# A minibinder against a Myb/SANT-like domain of Rhizophagus clarus

An arginine projects from a helix of the target, a Myb/SANT-like DNA-binding domain-containing protein from Rhizophagus clarus, and meets the starting 69-residue minibinder through a salt bridge, a hydrogen bond and side-chain packing. All structures and effects described here come from a structural model, and are plausible predictions that no experiment has checked.

Target sequence: MANNQVIQVLNPHEPVAEWPDDIALTLIEQRRRHHQLFKDNTHHSDLWTRIANYIRHHHQYEILAKQCQVKWYSLKRGYKNLKRLLSRDPDADGYELRSPNWHDRKFYNELSDEFWL

Starting binder: SRYISEERLASMTPSQRRFLMESAQDVLETIKLIIEDVGATAEEAIANVSGEPPDVLGAALRLFDEEQQ

The two are predicted to dock like this:
Amino acid sequence: MANNQVIQVLNPHEPVAEWPDDIALTLIEQRRRHHQLFKDNTHHSDLWTRIANYIRHHHQYEILAKQCQVKWYSLKRGYKNLKRLLSRDPDADGYELRSPNWHDRKFYNELSDEFWL
Amino acid sequence: SRYISEERLASMTPSQRRFLMESAQDVLETIKLIIEDVGATAEEAIANVSGEPPDVLGAALRLFDEEQQ
Repeated sequence: MANNQVIQVLNPHEPVAEWPDDIALTLIEQRRRHHQLFKDNTHHSDLWTRIANYIRHHHQYEILAKQCQVKWYSLKRGYKNLKRLLSRDPDADGYELRSPNWHDRKFYNELSDEFWL
Repeated sequence: SRYISEERLASMTPSQRRFLMESAQDVLETIKLIIEDVGATAEEAIANVSGEPPDVLGAALRLFDEEQQ
């Protein structure tokens, strides 16, 4: 697998999305570009639809707005997890080494501007 | 049980427990976001985090069920 992550089922009516690295990077950049709109608007579903449409057009890759939204939450969690690990007691990293499938940590540098905060 | 056991928690150092519980809180937040913002069922949201380390997932599910009380 290109990103070594387990693909998660979103719900029984939607297919589980794969996220090749270049697609995930585009999601991050599109979320960055739309950030002010996310802050200014309470109805985010239209913004996620725009991002999904961009990915479909730019990469010729089938993806749904809800799949983009779920992936974004996963990317933020992976970033926060690695940031916490890097700031913690070395004894805690032994626990983390027993769990190598902590997904999405590879995008740490891409997310280091913390634009969503 | 799908939860982390009290025996397992007791075997951890304070630093390990703190890291575990902070990680579990992040997973709990993700479950709640998927339910609230994506409109998923709890079962669907839990499935989306089922790849987390077993101790973290078990702690998160315990917290999730405790909030239902």

This arginine, target Arg77, engages binder Asp26, Thr30 and Glu52. The binder's second helix supplies most of the interface, running from target Arg84 and Leu85 to Val70 and Tyr73. Each design modifies the incumbent, the best design so far, and is compared with it. All changes are to the binder.

## Leu33 to Gln

Leu33, in the second helix, rests against target Tyr73. With glutamine here, predicted binding is improved, and this design becomes the incumbent. Gln33 keeps the tyrosine contact, while binder Ser23 gains a hydrogen bond to target Asn81 and binder Pro53 leaves target Ser99. A neutral amide may suit a site shared between the ring and water.

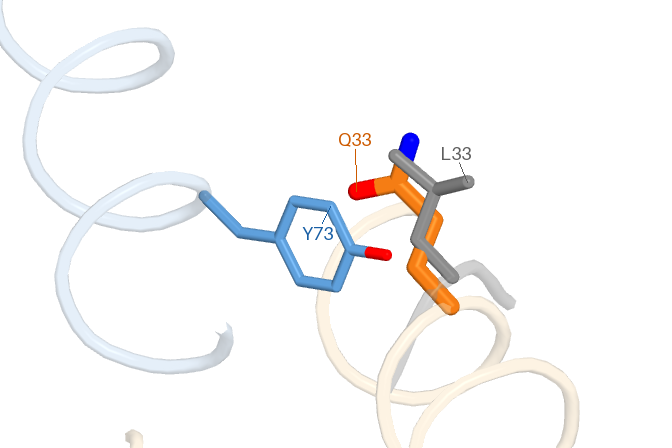
Leu33 to Gln beside target Tyr73, with the old side chain gray, the new one orange and the target residue blue. In every panel, a dashed line is a polar contact in that particular model; the discussion ignores those that don't recur across predictions.

## Phe19 to Glu and Ser23 to Trp

Earlier in that helix, Phe19 lies against target Arg84 and Leu85, and Ser23 hydrogen-bonds to target Asn81. Changing both greatly reduces predicted binding. The model cannot place the binder reliably, and either change could be responsible.

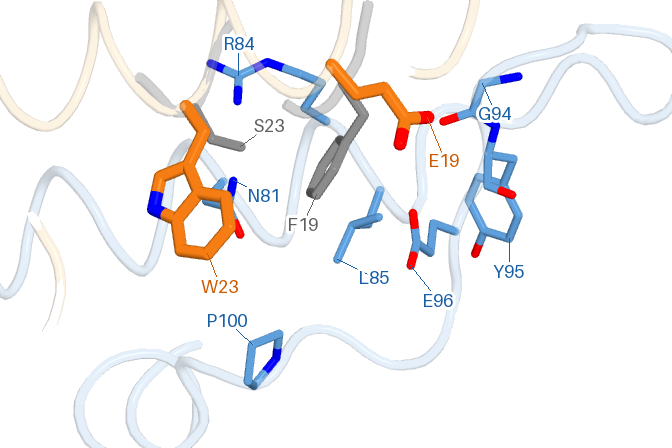
Phe19 to Glu and Ser23 to Trp, overlaid on the earlier pose near target Asn81, Arg84 and Leu85.

## Val38 to Asp and Glu44 to Tyr

Val38 nestles among target Lys66, Gln69 and Val70, its backbone hydrogen-bonding to the lysine. Glu44, in the third helix, touches target Asn11 and Pro12. Predicted binding falls sharply with this pair, leaving no dependable arrangement. Burying aspartate against a valine may be costly, although the tyrosine could also contribute.

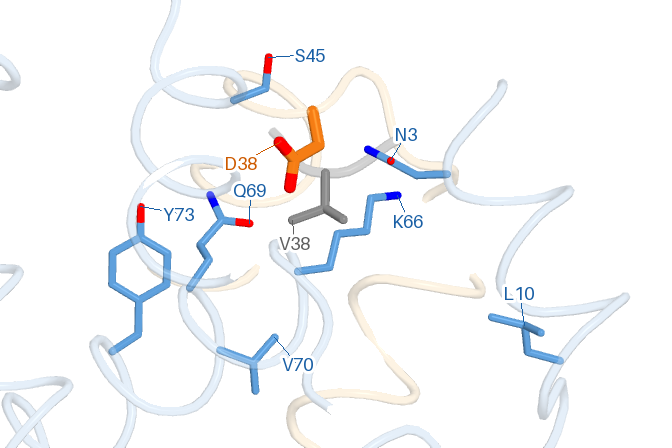
Val38 to Asp among target Lys66, Gln69, Val70 and Tyr73.

## Phe19 to Glu

Here glutamate alone replaces the ring that meets target Arg84 and Leu85. Predicted binding is much reduced. Glu19 only grazes target Arg84 and Asp89, and binder Ser23 loses its bond to target Asn81, although binder Gln16 gains one to target Asp93. In this setting, the carboxylate apparently finds no salt bridge to repay the lost packing.

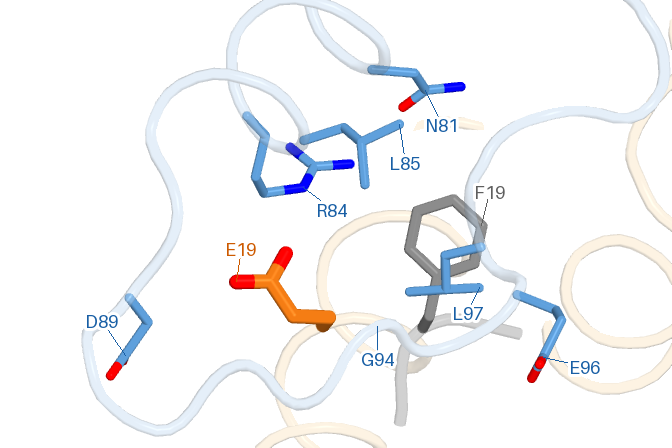
Phe19 to Glu near target Arg84, Leu85 and Asp89.

## Ser23 to Trp

Tryptophan alone replaces the serine bonded to target Asn81. The result is a large reduction in predicted binding, with no trustworthy placement. The bulky indole probably disturbs the helix's close approach to the target.

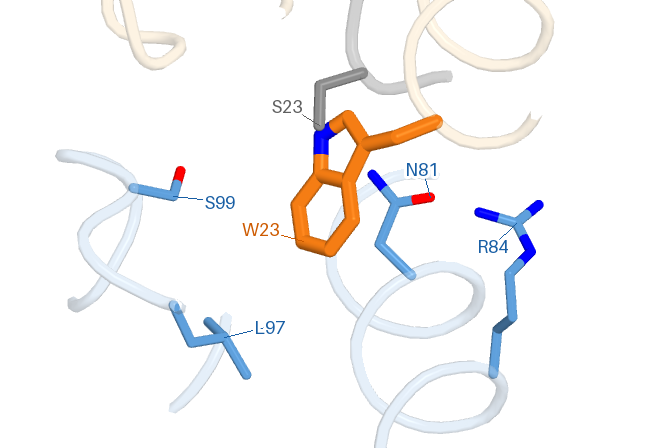
Ser23 to Trp beside target Asn81 and Arg84.

## Gln33 to Glu and Glu52 to Phe

Gln33 touches target Tyr73, while the binder's loop residue Glu52 forms a salt bridge with target Arg77 and a hydrogen bond with Asn101. Together, the changes reduce predicted binding severely and leave the complex uncertain. Phenylalanine cannot reproduce either polar interaction, but its share of the loss is unknown.

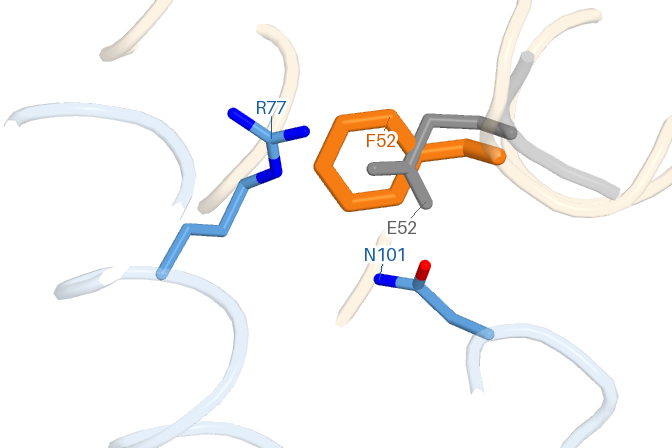
Glu52 to Phe, overlaid on the earlier pose near target Arg77 and Asn101.

## Gln33 to Glu

This change turns the amide beside target Tyr73 into a carboxylate. Predicted binding drops steeply, and no reliable complex emerges. Because the side chains are nearly identical in shape, charge is the likely cause: a carboxylate is harder to strip of water beside an aromatic ring.

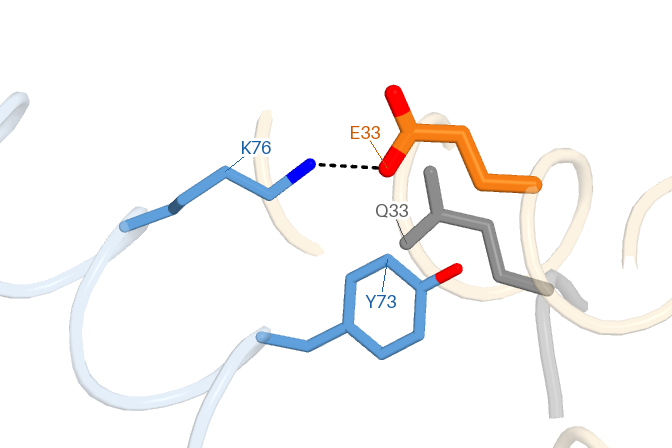
Gln33 to Glu near target Tyr73 and Lys76.

## Phe19 to Ser

Serine removes the ring resting on target Arg84 and Leu85. Predicted binding is greatly reduced. Ser19 merely brushes target Asp93 and Leu97, and binder Ser23 loses its bond to target Asn81. Serine seems too short to replace the packing.

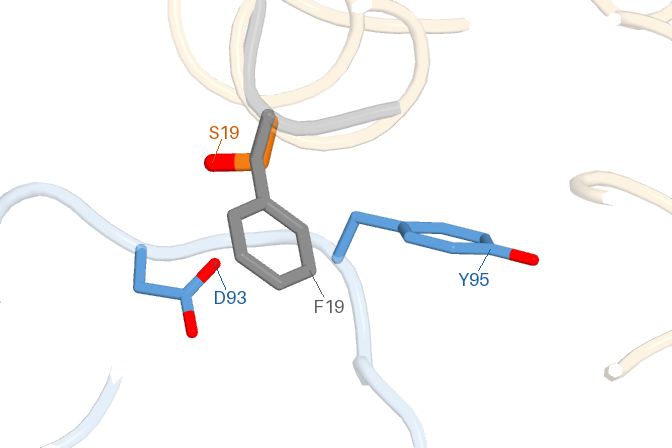
Phe19 to Ser near target Asp93 and Tyr95, with the old binder overlaid on the new pose.

## Gln33 to Ile and Val49 to Ala

Gln33 leans on target Tyr73, and Val49, in the third helix, just reaches target Arg77. This design shows heavily reduced predicted binding and no settled position. Isoleucine's branching or weaker packing within the binder might be responsible, but neither change is isolated.

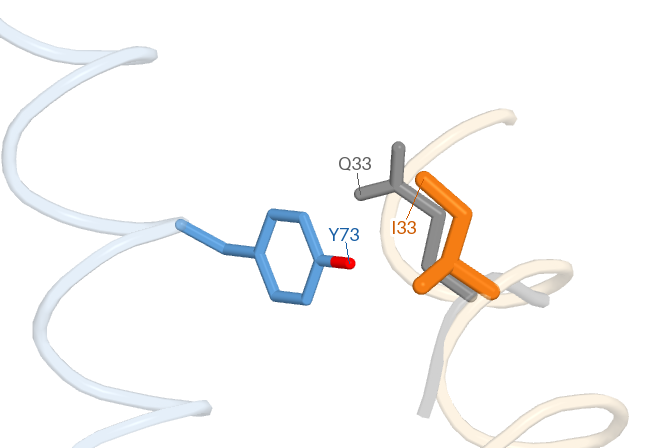
Gln33 to Ile beside target Tyr73.

## Gln33 to Asp and Ile34 to Leu

These neighbours contact target Tyr73 and Val70, respectively. Replacing both brings a large reduction in predicted binding. Asp33 still meets the tyrosine, but Leu34 only skims both target residues. Binder Ser23 also loses its bond to target Asn81, and binder Asp26 its packing against target Arg77. The added charge, the altered branching or both may unseat the helix.

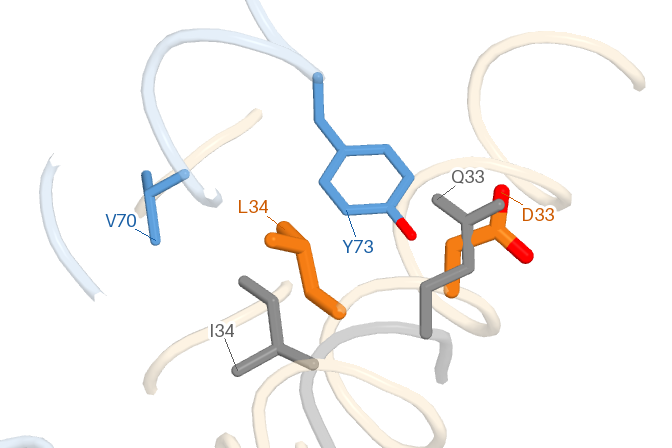
Gln33 to Asp and Ile34 to Leu beside target Val70 and Tyr73.

## Val38 to Asn

Asparagine replaces the valine held among target Lys66, Gln69 and Val70. Predicted binding is strongly reduced, and the binder's placement becomes doubtful. Consistent with the earlier aspartate design, this patch appears to prefer a nonpolar side chain.

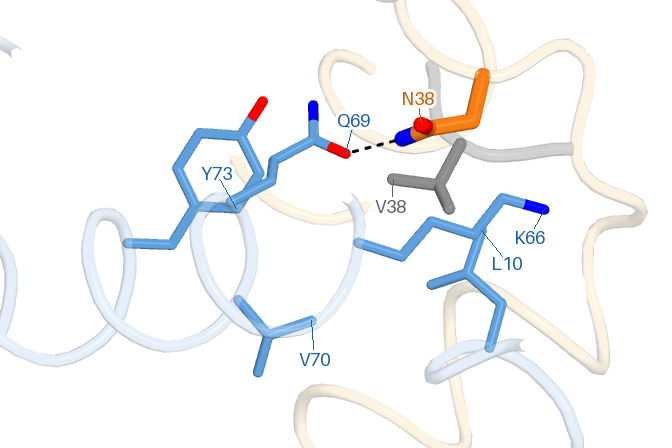
Val38 to Asn among target Lys66, Gln69 and Val70.

## Ile34 to Tyr

Ile34 sits against target Val70. Tyrosine here reduces predicted binding sharply, and the model finds no convincing fit. The long ring probably cannot copy the compact contact between two branched side chains.

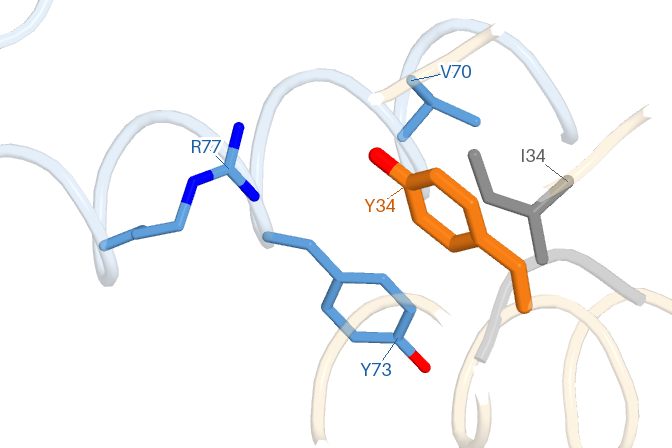
Ile34 to Tyr near target Val70, Tyr73 and Arg77.

## Glu22 to Gly

In the incumbent, Glu22 lies along target Arg84 and forms a salt bridge with it. With glycine, predicted binding is far lower and the docking uncertain. Losing the charge pair is a plausible cause, and glycine's flexibility may also loosen the second helix.

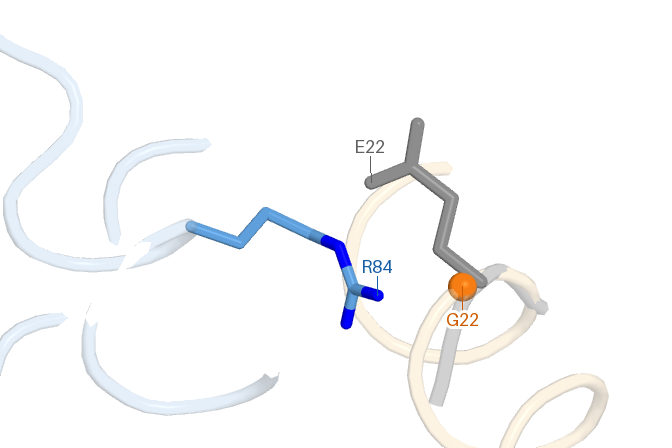
Glu22 to Gly, overlaid on the earlier pose beside target Arg84.

## Gln16 to Leu and Phe19 to Val

Gln16, early in the second helix, lightly touches target Gly94, while Phe19 covers target Arg84 and Leu85. The pair greatly reduces predicted binding. Leu16 meets target Asp93, Val19 has no lasting partner, and binder Ser23 loses its bond to target Asn81. Valine may lack the necessary reach, though the leucine could share responsibility.

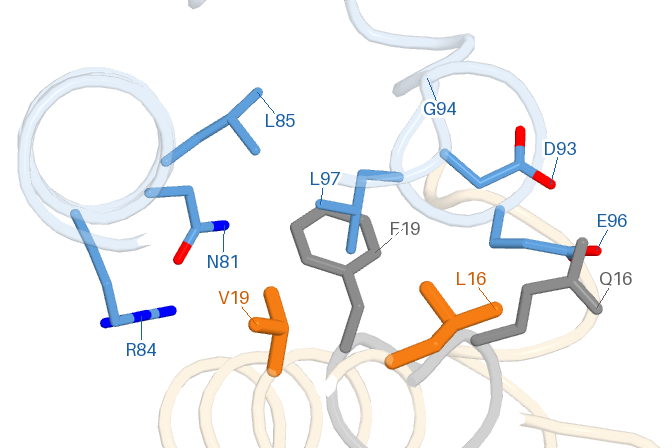
Gln16 to Leu and Phe19 to Val near target Arg84, Leu85, Asp93 and Gly94.

## Ser23 to Tyr

Tyrosine retains a hydroxyl at the position that bonds to target Asn81. Predicted binding is severely reduced, with no credible arrangement. As with tryptophan, size is the likely difficulty, since the ring carries its hydroxyl far beyond serine's.

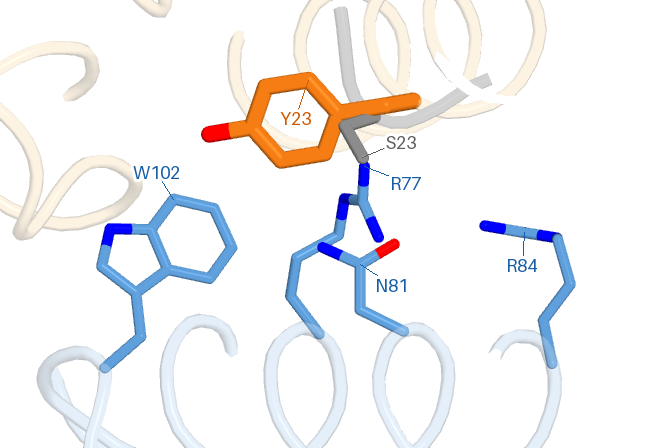
Ser23 to Tyr near target Arg77, Asn81 and Arg84.

## Ile34 to Lys

Lysine replaces the isoleucine adjoining target Val70. A steep reduction in predicted binding follows, and the complex is poorly defined. A flexible, charged side chain presumably suits this nonpolar contact badly.

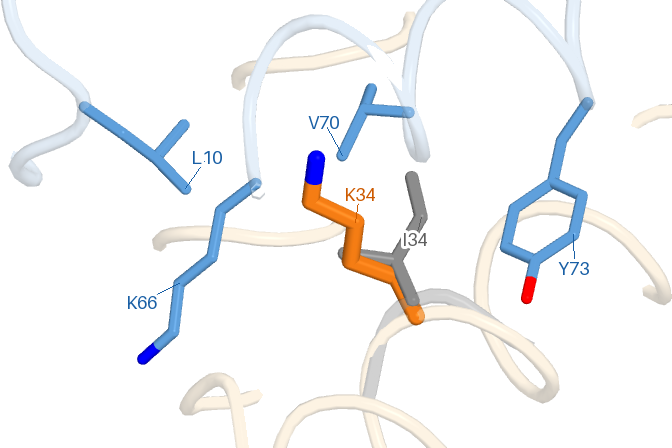
Ile34 to Lys, overlaid on the earlier pose near target Lys66, Val70 and Tyr73.

## Leu20 to Val

Leu20, in the second helix, has no persistent contact with the target. Shortening it to valine improves predicted binding, and the change joins Gln33 in the incumbent. Val20 meets target Tyr95. Farther along, binder Ile34 gains target Tyr73, while target His13 touches binder Ala40 and forms a backbone hydrogen bond with binder Val38. These distant gains suggest that the whole helix settles differently.

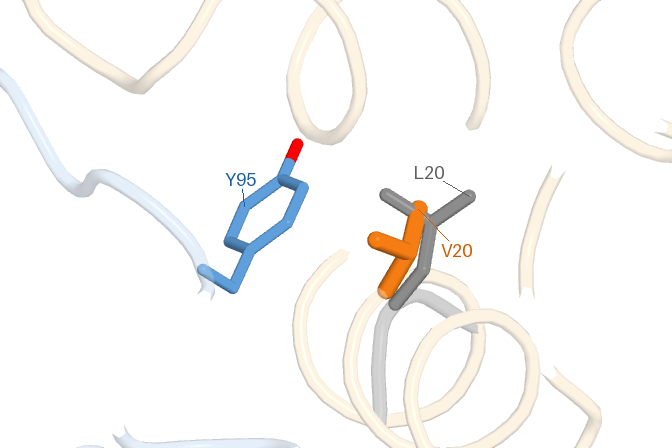
Leu20 to Val beside target Tyr95, with the old binder overlaid on the new pose.

## Ser23 to Trp alongside Val20

In the new incumbent, Ser23 hydrogen-bonds to target Arg84. Tryptophan reduces predicted binding, though less drastically than before. Trp23 bonds to target Asn81 and lies against Asn81, Arg84 and Leu85, while binder Asn48 and Val49 engage target Arg77. However, binder Glu22 loses its packing and salt bridge with target Arg84, and binder Asp26 its packing against target Arg77. Accommodating the indole seems to cost more than it returns.

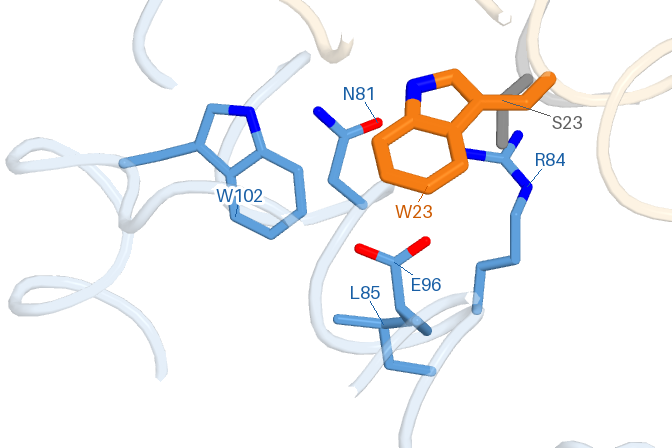
Ser23 to Trp among target Asn81, Arg84 and Leu85.

## Phe19 to Glu and Ala40 to Leu

Phe19 now contacts target Arg84, Leu85, Tyr95 and Leu97, and Ala40, in a binder loop, touches target His13. Predicted binding is improved, and both changes are kept. Glu19 retains target Leu85 and forms a salt bridge with Arg88, while Leu40 rests on target Val9 and Leu10. Binder Val38 and Asn48 gain target Tyr73 and Val16, respectively, although binder Ile34 leaves the tyrosine and Val38 loses its backbone bonds to target His13 and Lys66.

Leu40 may supply a nonpolar anchor, and Glu19 now has the charged partner it previously lacked. Neither can be credited alone, and Val20 also distinguishes this design from the earlier ones with Glu19.

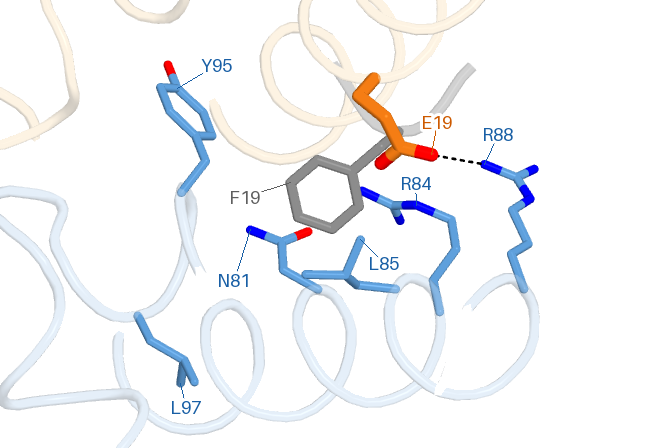
Phe19 to Glu near target Arg84, Leu85, Arg88 and Tyr95.

## What the target favors

The best design overall carries Glu19, Val20, Gln33 and Leu40. Its predicted binding is greatly improved over the start, and its interface is modelled with confidence.

Final binder: SRYISEERLASMTPSQRREVMESAQDVLETIKQIIEDVGLTAEEAIANVSGEPPDVLGAALRLFDEEQQ

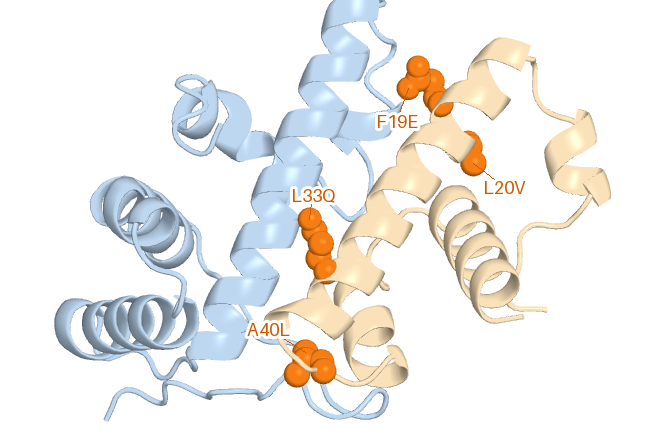
The final complex, with the target pale blue, the binder pale orange and the changed side chains as orange spheres.

The predictions favor a binder that presents acidic side chains to the target's arginines: Glu19 to Arg88, Glu22 to Arg84 and Arg88, Asp26 to Arg84, and Glu52 to Arg77. Binder Thr30 and Asp37 add hydrogen bonds to target Arg77 and Tyr73, though neither is varied. Nonpolar contacts complete the interface, with compact, branched Ile34 and Val38 on target Val70, and Leu40 on target Val9 and Leu10.

Elsewhere on the binder, the model prefers valine to leucine at position 20, a small serine at 23 and neutral glutamine at 33. Position 19 depends on context, with glutamate favored over phenylalanine only in the design that also carries Val20 and Leu40. The predictions argue against short side chains at 19, glycine at 22, aromatic bulk at 23, negative charge at 33, and polar or charged replacements at 34 and 38.